The target is a Bergeyella zoohelcum lipoprotein involved with copper homeostasis and adhesion.

Target sequence: MKKMMLPIMVTTLLAVSCSKKEEHAPISTEENSEQLVVNEWQGTYEGIVPCASCEGIKKELTMNADNSYRMVSEYLGEKEAQFDEQGNVEWDATKKFGTFKDHKDTTNVSVFRFENGSAYLVSEVGDMEIKQEYKLTKK

Starting nanobody sequence: DVQLQESGGGLVQAGGSLRLSCAASGSISSLYATGWWRQAPGKEREFVARILYDGSTRLADSVKGRFTISIDSAENTLALQMNRLKPEDTAVYYCFADKALTYWGQGTQVTVSS

The two are predicted to dock like this:
């Protein structure tokens, strides 16, 4: 258990009355922390990621201020196809990874690591390997 | 996410046949494509075969006429029938699924002896 001590004068009371200093401590909640990461990373990201059956998957990820997202994936192959996914971002405890689960089909899950102004498609939360071919750049 | 598990690999004499299977945790019918790549020792991974969402297939030139790729929707599995096997077909075979990204299985060893 970490003990928070203010050095010096904390006396109670006294006048300085520590309690007055704490009367309106801002409520630091998970919502506040999440909104900070949403504000930092909102926007539209675009890139082409590898495809085992085609030339690439063009991805456009839009993240909104209300923590919602839309992702469009266009397969650049002999037969064109496009997938449109939407939902809300689930941020991990470090706020460096977002999980993107499609609200219409929850088996459609993508994980992105947010670093240096870009979004990197990764295999799972906590994946420390960043590959440039999986980079989506902010527009 | 899509989890993939290959089976059916093993040791076979040249001229023989093997059938590989790949079980998927999600519906194969919802994928853009699914198929196989292989990697021989010391070589880069190379394309073998794939099926697209519309059922159309493509096979590498080196296996055309000998390999057949198919999906069993009732069992939610991908299969690779390999006939007239050659020593050059010796490799680890990986199934893949292209959806939001490419998912890969852990691979199954195929060894063709002369």
């Amino acid at each position: 258990m970490k003990k928070m001590m203010l050095p010096i004068m904390v006396t109670t009371l006294l006048a300085v009355s520590c309690s007055k200093k704490e009367e309106h401590a801002p409520i630091s909640t998970e919502e506040n922390s999440e909104q900070l990461v949403v504000n930092e990373w909102q926007g539209t990201y675009e890139g082409i990621v590898p495809c085992a059956s085609c030339e690439g998957i063009k991805k456009e990820l839009t993240m909104n201020a209300d923590n919602s997202y839309r992702m469009v994936s266009e397969y650049l192959g002999e037969k064109e196809a496009q997938f449109d996914e939407q939902g809300n971002v689930e941020w991990d405890a470090t706020k460096k990874f977002g999980t993107f689960k499609d609200h219409k089909d929850t088996t459609n899950v993508s994980v992105f690591r947010f670093e240096n102004g870009s979004a990197y498609l990764v295999s799972e939360v906590g994946d420390m390997e960043i590959k440039q071919e999986y980079k989506l750049t902010k527009k | 996410d899509v989890q993939l598990q290959e089976s059916g690999g093993g040791l076979v004499q040249a001229g023989g046949s093997l059938r590989l299977s790949c079980a998927a945790s999600g519906s194969i019918s919802s994928l853009y494509a699914t198929g196989w790549w292989r990697q021989a020792p010391g070589k880069e991974r190379e394309f073998v075969a794939r099926i697209l969402y519309d059922g159309s297939t493509r096979l590498a030139d080196s296996v055309k006429g000998r390999f057949t790729i198919s999906i069993d929707s009732a069992e939610n599995t991908l299969a690779l029938q390999m006939n007239r096997l050659k020593p050059e077909d010796t490799a680890v075979y990986y199934c893949f699924a292209d959806k939001a990204l490419t998912y890969w299985g852990q691979g199954t060893q195929v060894t063709v002896s002369s």

None of these binders was made or assayed, so all structures and effects on binding are predictions.

## Variant 1

Problem: What does Tyr32Val/Asp54Ala do to the starting nanobody, the first parent?

Solution: It causes a large predicted loss and is discarded. Binder Tyr32 touches target Cys54, Tyr75 and Ala81 and hydrogen-bonds to the target's Lys79 backbone, while binder Asp54 forms a salt bridge with that lysine. Valine and alanine cannot supply these polar interactions, a possible explanation, but the variant cannot be placed reliably on the target.

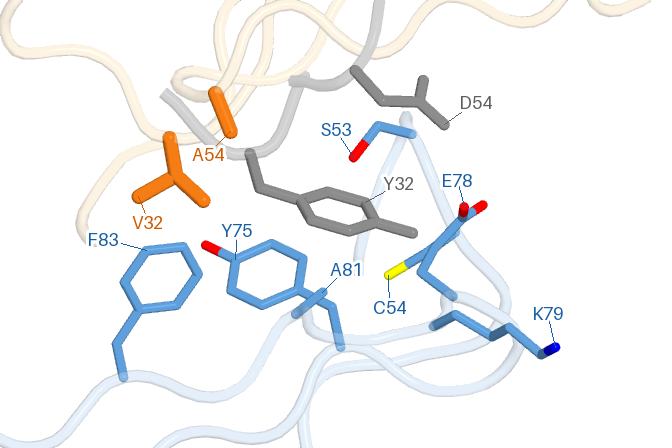
Tyr32Val/Asp54Ala, with old side chains gray, new ones orange, and target residues, including Tyr75, Lys79 and Ala81, blue. Only one of the repeated predictions is pictured each time, with dashes for its possible hydrogen bonds; the text counts only contacts that most of the models share.

## Variant 2

Problem: How does Phe96Leu/Leu101Pro fare?

Solution: A predicted loss leaves the parent in place. Leucine at 96 scarcely reaches target Ala52 and Ser53, where phenylalanine rested, and binder Trp37 loses its hydrogen bond to that loop. Proline keeps target Leu121 and adds target Tyr134, so looser loop packing may be the cause.

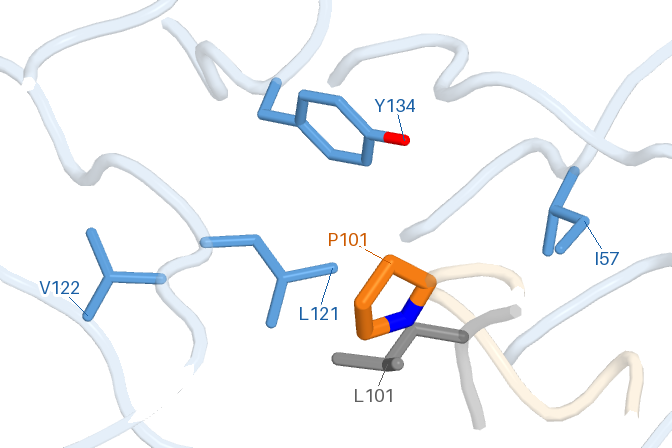
Leu101Pro beside target Leu121 and Tyr134.

## Variant 3

Problem: What follows from Asp98Tyr/Ala100Gln?

Solution: The predicted loss is large, and the parent stays. Binder Asp98 hydrogen-bonds to the backbone of target Ala52 and Ser53 and to that serine's hydroxyl. Tyrosine trades these bonds for packing against target Ile57 and Tyr75, a cost that probably outweighs glutamine's new bonds to target Val109 and Ser110.

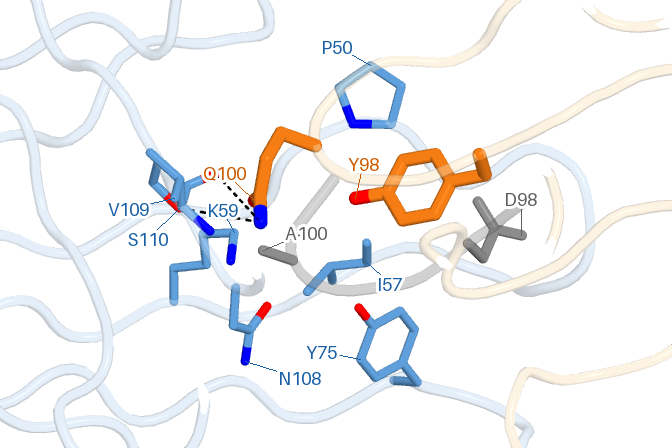
Asp98Tyr/Ala100Gln near target Ile57, Tyr75, Val109 and Ser110.

## Variant 4

Problem: What is the effect of Leu31Phe/Thr102Ser?

Solution: A predicted gain makes this the parent. Binder position 31 has no lasting target contact before or after. Serine keeps threonine's hydrogen bond to the target's Ala52 backbone but, one methyl smaller, stops packing there. These contacts do not explain the gain.

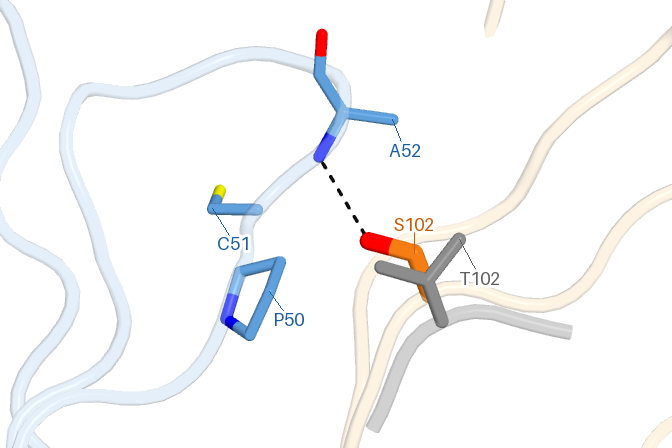
Thr102Ser beside target Pro50, Cys51 and Ala52.

## Variant 5

Problem: How does Phe96Leu/Asp98His compare with the parent?

Solution: It is dropped after a large predicted loss. Both original residues hold target Ala52 and Ser53, and histidine probably cannot reproduce aspartate's hydrogen bonds. The modelled complex is too uncertain to show new contacts.

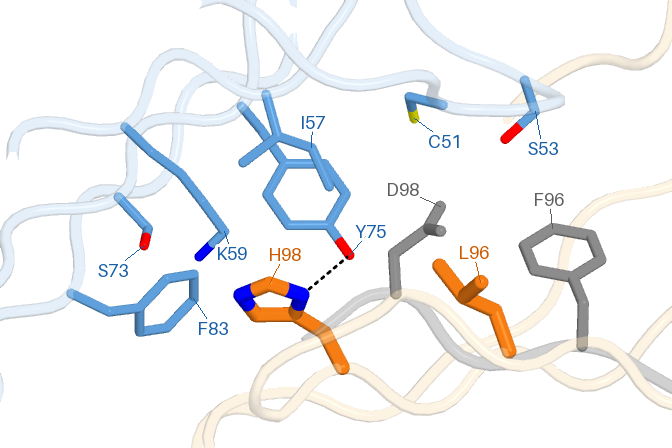
Phe96Leu/Asp98His with target Cys51, Ser53 and Tyr75.

## Variant 6

Problem: What comes of Ser29Asp/Ala100Gln?

Solution: There is a predicted gain, and both changes carry forward. Binder position 100 keeps its backbone hydrogen bond to target Lys59, and the longer glutamine also reaches target Asn108. That may help, although binder position 29, with no stable target contact either way, could contribute indirectly.

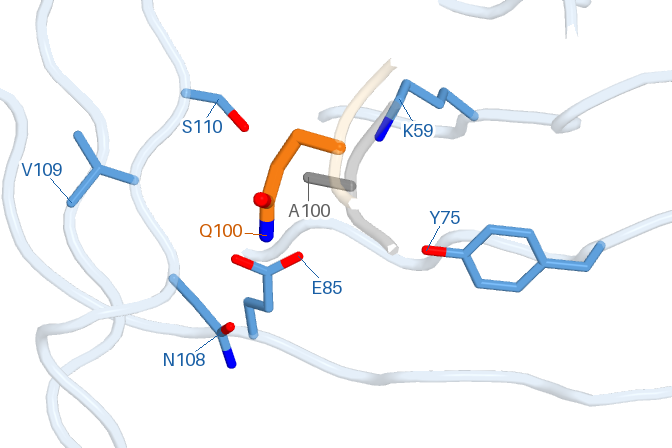
Ala100Gln near target Lys59 and Asn108.

## Variant 7

Problem: What happens with Tyr53Ala/Gln100Tyr?

Solution: A large predicted loss rules the pair out. Binder position 53 lets go of target Ala81, while tyrosine at 100 retains glutamine's contacts with target Lys59 and Asn108. So small a difference leaves the size of the loss unexplained.

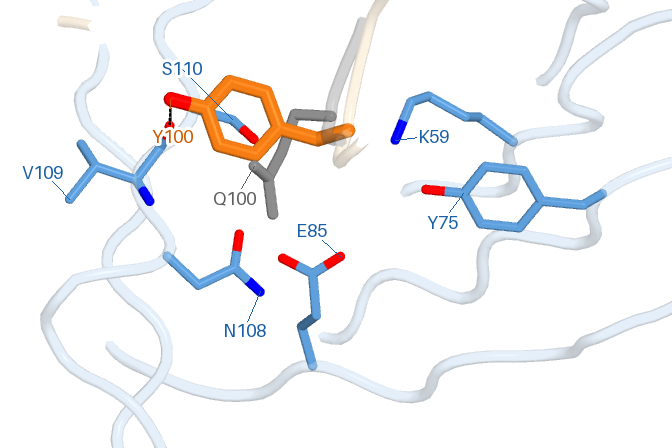
Gln100Tyr near target Lys59, Glu85 and Asn108.

## Variant 8

Problem: How does Leu52Thr/Leu101Asn perform?

Solution: Predicted binding is essentially unchanged, so the parent stays. Asparagine still touches target Leu121 and adds hydrogen bonds to target Lys59 and Ser110. Meanwhile, target Lys79 loses its packing with binder position 52 and its salt bridge with binder Asp54. These effects may cancel.

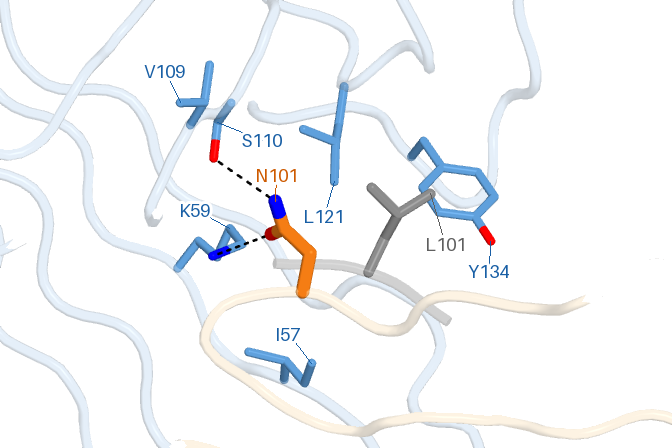
Leu101Asn among target Lys59, Ser110 and Leu121.

## Variant 9

Problem: What does Phe96Ile/Ser102Phe do?

Solution: It brings a large predicted loss and is set aside. Isoleucine misses target Ser53, and phenylalanine at 102 exchanges a hydrogen bond for packing on target Pro50, Cys51 and Ala52. Binder Trp37 and Trp104 both lose target Ala52, suggesting that the new ring crowds this loop away from the framework.

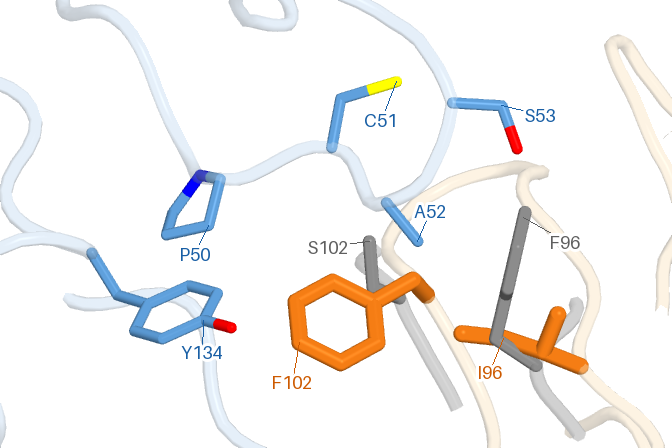
Phe96Ile/Ser102Phe around target Pro50 through Ser53.

## Variant 10

Problem: Where does Leu52Tyr/Gln100Glu lead?

Solution: It leads to a predicted loss, and the parent remains. Tyrosine preserves packing on target Lys79. Glutamate keeps the backbone bond to target Lys59 but shifts from target Asn108 to Val109 and Ser110. Repulsion from nearby target Glu85 is one possible reason for the loss.

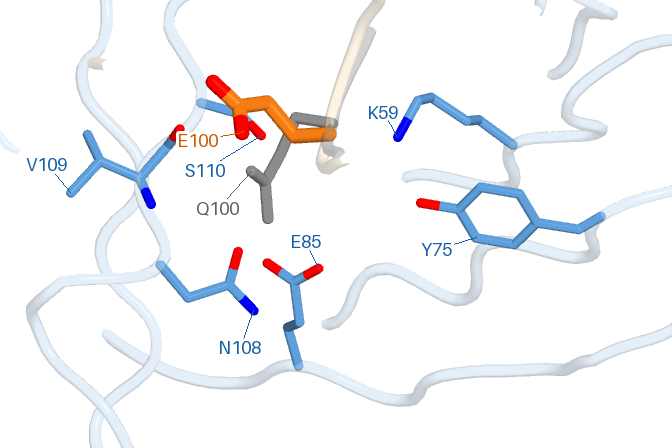
Gln100Glu near target Glu85, Val109 and Ser110.

## Variant 11

Problem: What results from Tyr32Arg/Arg50Lys?

Solution: The prediction is about level, and neither change is kept. Arginine at 32 retains target Tyr75 and forms a salt bridge with target Glu85, perhaps offset by approaching the target's positive Lys59. Lysine at 50 preserves the bridge to target Glu78, but binder Asp54 loses its bridge to target Lys79.

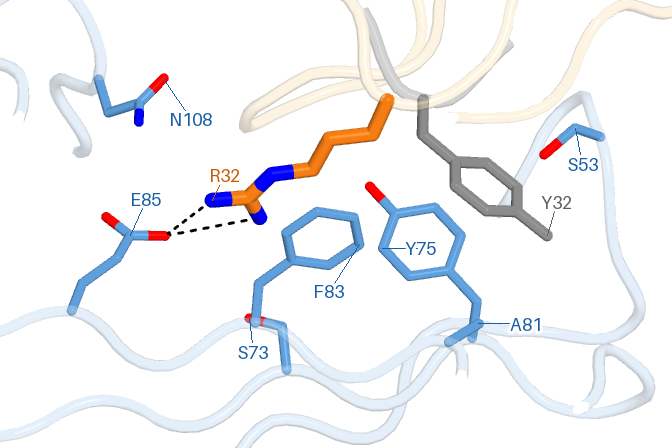
Tyr32Arg beside target Tyr75, Phe83 and Glu85.

## Variant 12

Problem: How does Asp98Glu/Gln100Tyr turn out?

Solution: With a large predicted loss, it is rejected. Glutamate keeps aspartate's hydrogen bonds, yet binder Ser102 loses its bond to target Ala52, so the extra length may shift that loop. Tyrosine touches target Glu85 and Asn108 but gives up the backbone bond to target Lys59. Either change could be responsible.

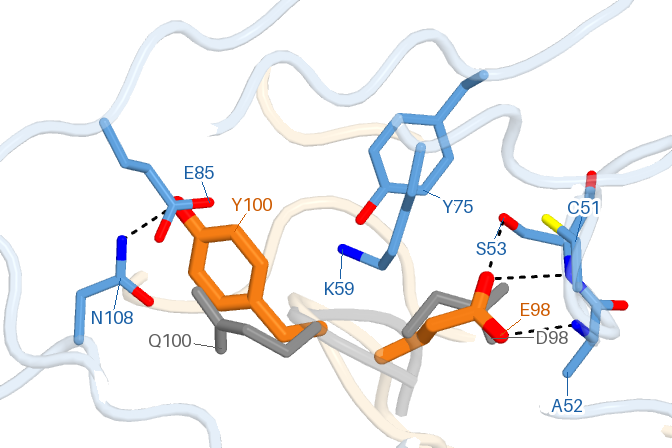
Asp98Glu/Gln100Tyr with target Ala52, Ser53, Lys59 and Asn108.

## Variant 13

Problem: What is the outcome of Tyr32Ser/Gln100His?

Solution: The outcome is a predicted loss, so the parent holds. Histidine hydrogen-bonds to target Lys59 and Asn108. Serine keeps target Tyr75 but loses target Lys79 and Ala81, and binder Leu52 and Asp54 also release that lysine. A poorer hold on the lysine's loop may be to blame.

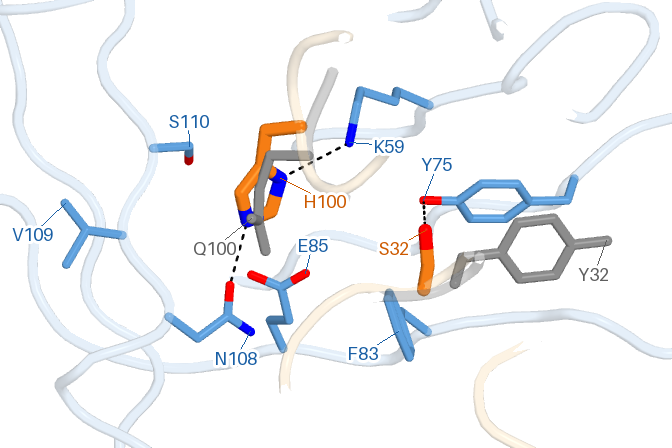
Tyr32Ser/Gln100His near target Lys59, Tyr75, Phe83 and Asn108.

## Variant 14

Problem: How does the parent respond to Tyr53Gln/Phe96Leu?

Solution: A predicted loss follows, and the pair is dropped. Binder position 53 leaves target Ala81, and leucine at 96 touches target Ala52 but not Ser53. As in variant 2, leucine seems to cover this loop less well than a flat ring.

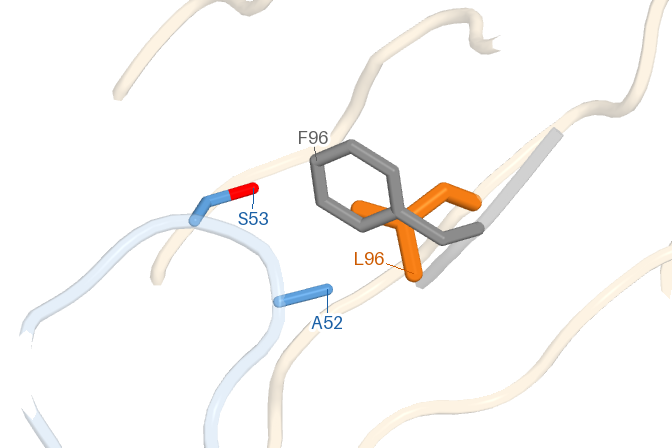
Phe96Leu beside target Ala52 and Ser53.

## Variant 15

Problem: What does Lys99Arg/Gln100Lys bring?

Solution: It brings a predicted loss and is not kept. The binder's backbone bonds to target Tyr75 and Lys59 survive, and packing on target Asn108 becomes a hydrogen bond. The contacts offer no clear cause, though added positive charge near target Lys59 may be unfavorable.

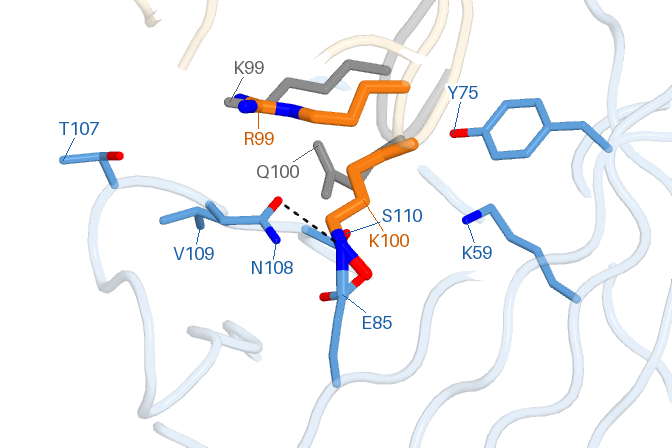
Lys99Arg/Gln100Lys near target Lys59, Tyr75 and Asn108.

## Variant 16

Problem: How does Tyr53Val/Leu101Met measure up?

Solution: It yields a predicted gain and becomes the parent. Valine gives up target Ala81, so that contact appears dispensable. Methionine rests against target Leu121 as leucine did. Its flexible chain may fit more comfortably, but the contacts do not establish why the pair helps.

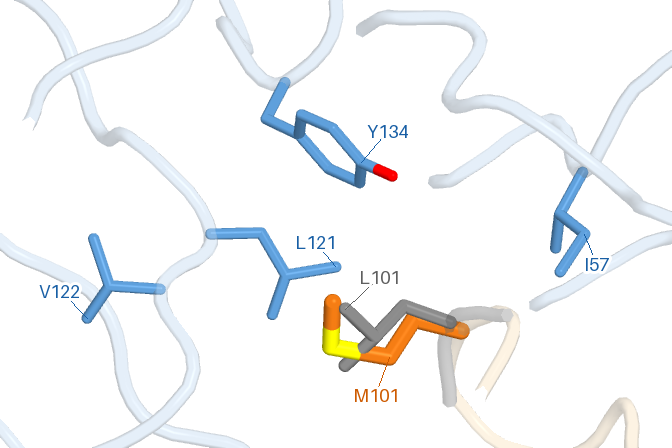
Leu101Met among target Ile57, Leu121 and Tyr134.

## Variant 17

Problem: What effect does Tyr32Asp/Ser102Ala have?

Solution: The predicted loss is large, and the parent stands. Aspartate hydrogen-bonds to target Tyr75 but loses target Lys79 and Ala81, and binder Leu52 and Asp54 again release the lysine. Alanine lacks the hydroxyl that bonded to target Ala52. Loosening two target loops together plausibly explains the result.

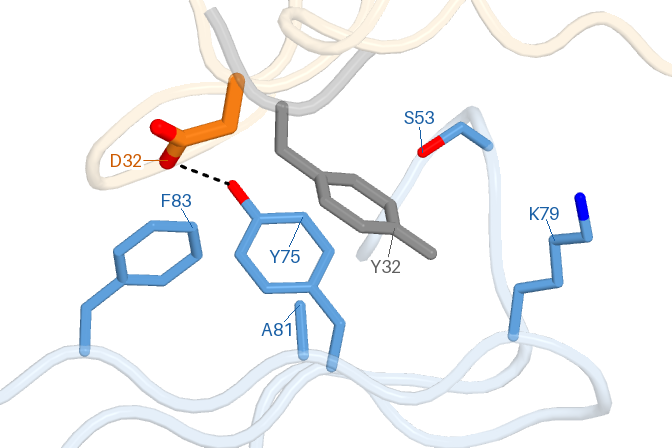
Tyr32Asp near target Tyr75, Lys79 and Phe83.

## What the predictions favor

The best design is variant 16, which carries Ser29Asp/Leu31Phe/Tyr53Val/Ala100Gln/Leu101Met/Thr102Ser and shows a large predicted gain over the start.

Final sequence: DVQLQESGGGLVQAGGSLRLSCAASGSIDSFYATGWWRQAPGKEREFVARILVDGSTRLADSVKGRFTISIDSAENTLALQMNRLKPEDTAVYYCFADKQMSYWGQGTQVTVSS

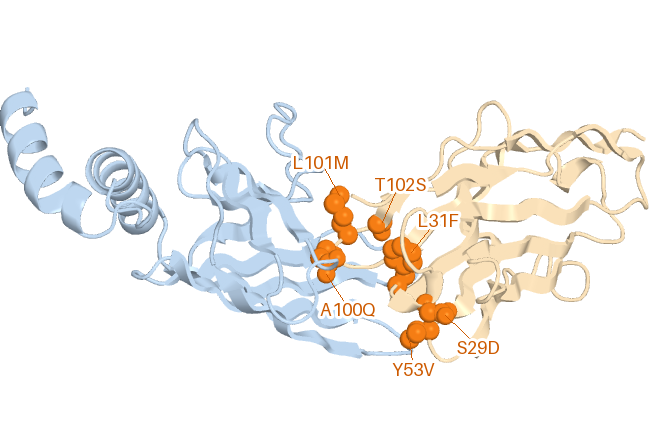
The final complex, with the target pale blue, the binder pale orange and changed side chains as orange spheres.

Because changes come in pairs, preferences at single positions are inferences. The predictions chiefly favor a close fit around target Ala52 and Ser53. The binder supplies a short carboxylate at 98, aromatic packing from Phe96 and Trp104, and hydrogen bonds from Trp37 and a small hydroxyl side chain at 102.

Target Glu78 and Lys79 suit complementary charges, provided by binder Arg50, Arg58 and Asp54, with binder Leu52 packing alongside. Binder Tyr32 spans target Tyr75, Lys79 and Ala81. The predictions also favor neutral, polar glutamine at 100, between target Lys59, Glu85 and Asn108, and a flexible hydrophobic residue at 101 against target Leu121.

The binder changes to avoid are those seen only with predicted losses: small residues at 32, aliphatic residues at 96, larger residues at 98, charged or aromatic residues at 100, and removal of the hydroxyl at 102.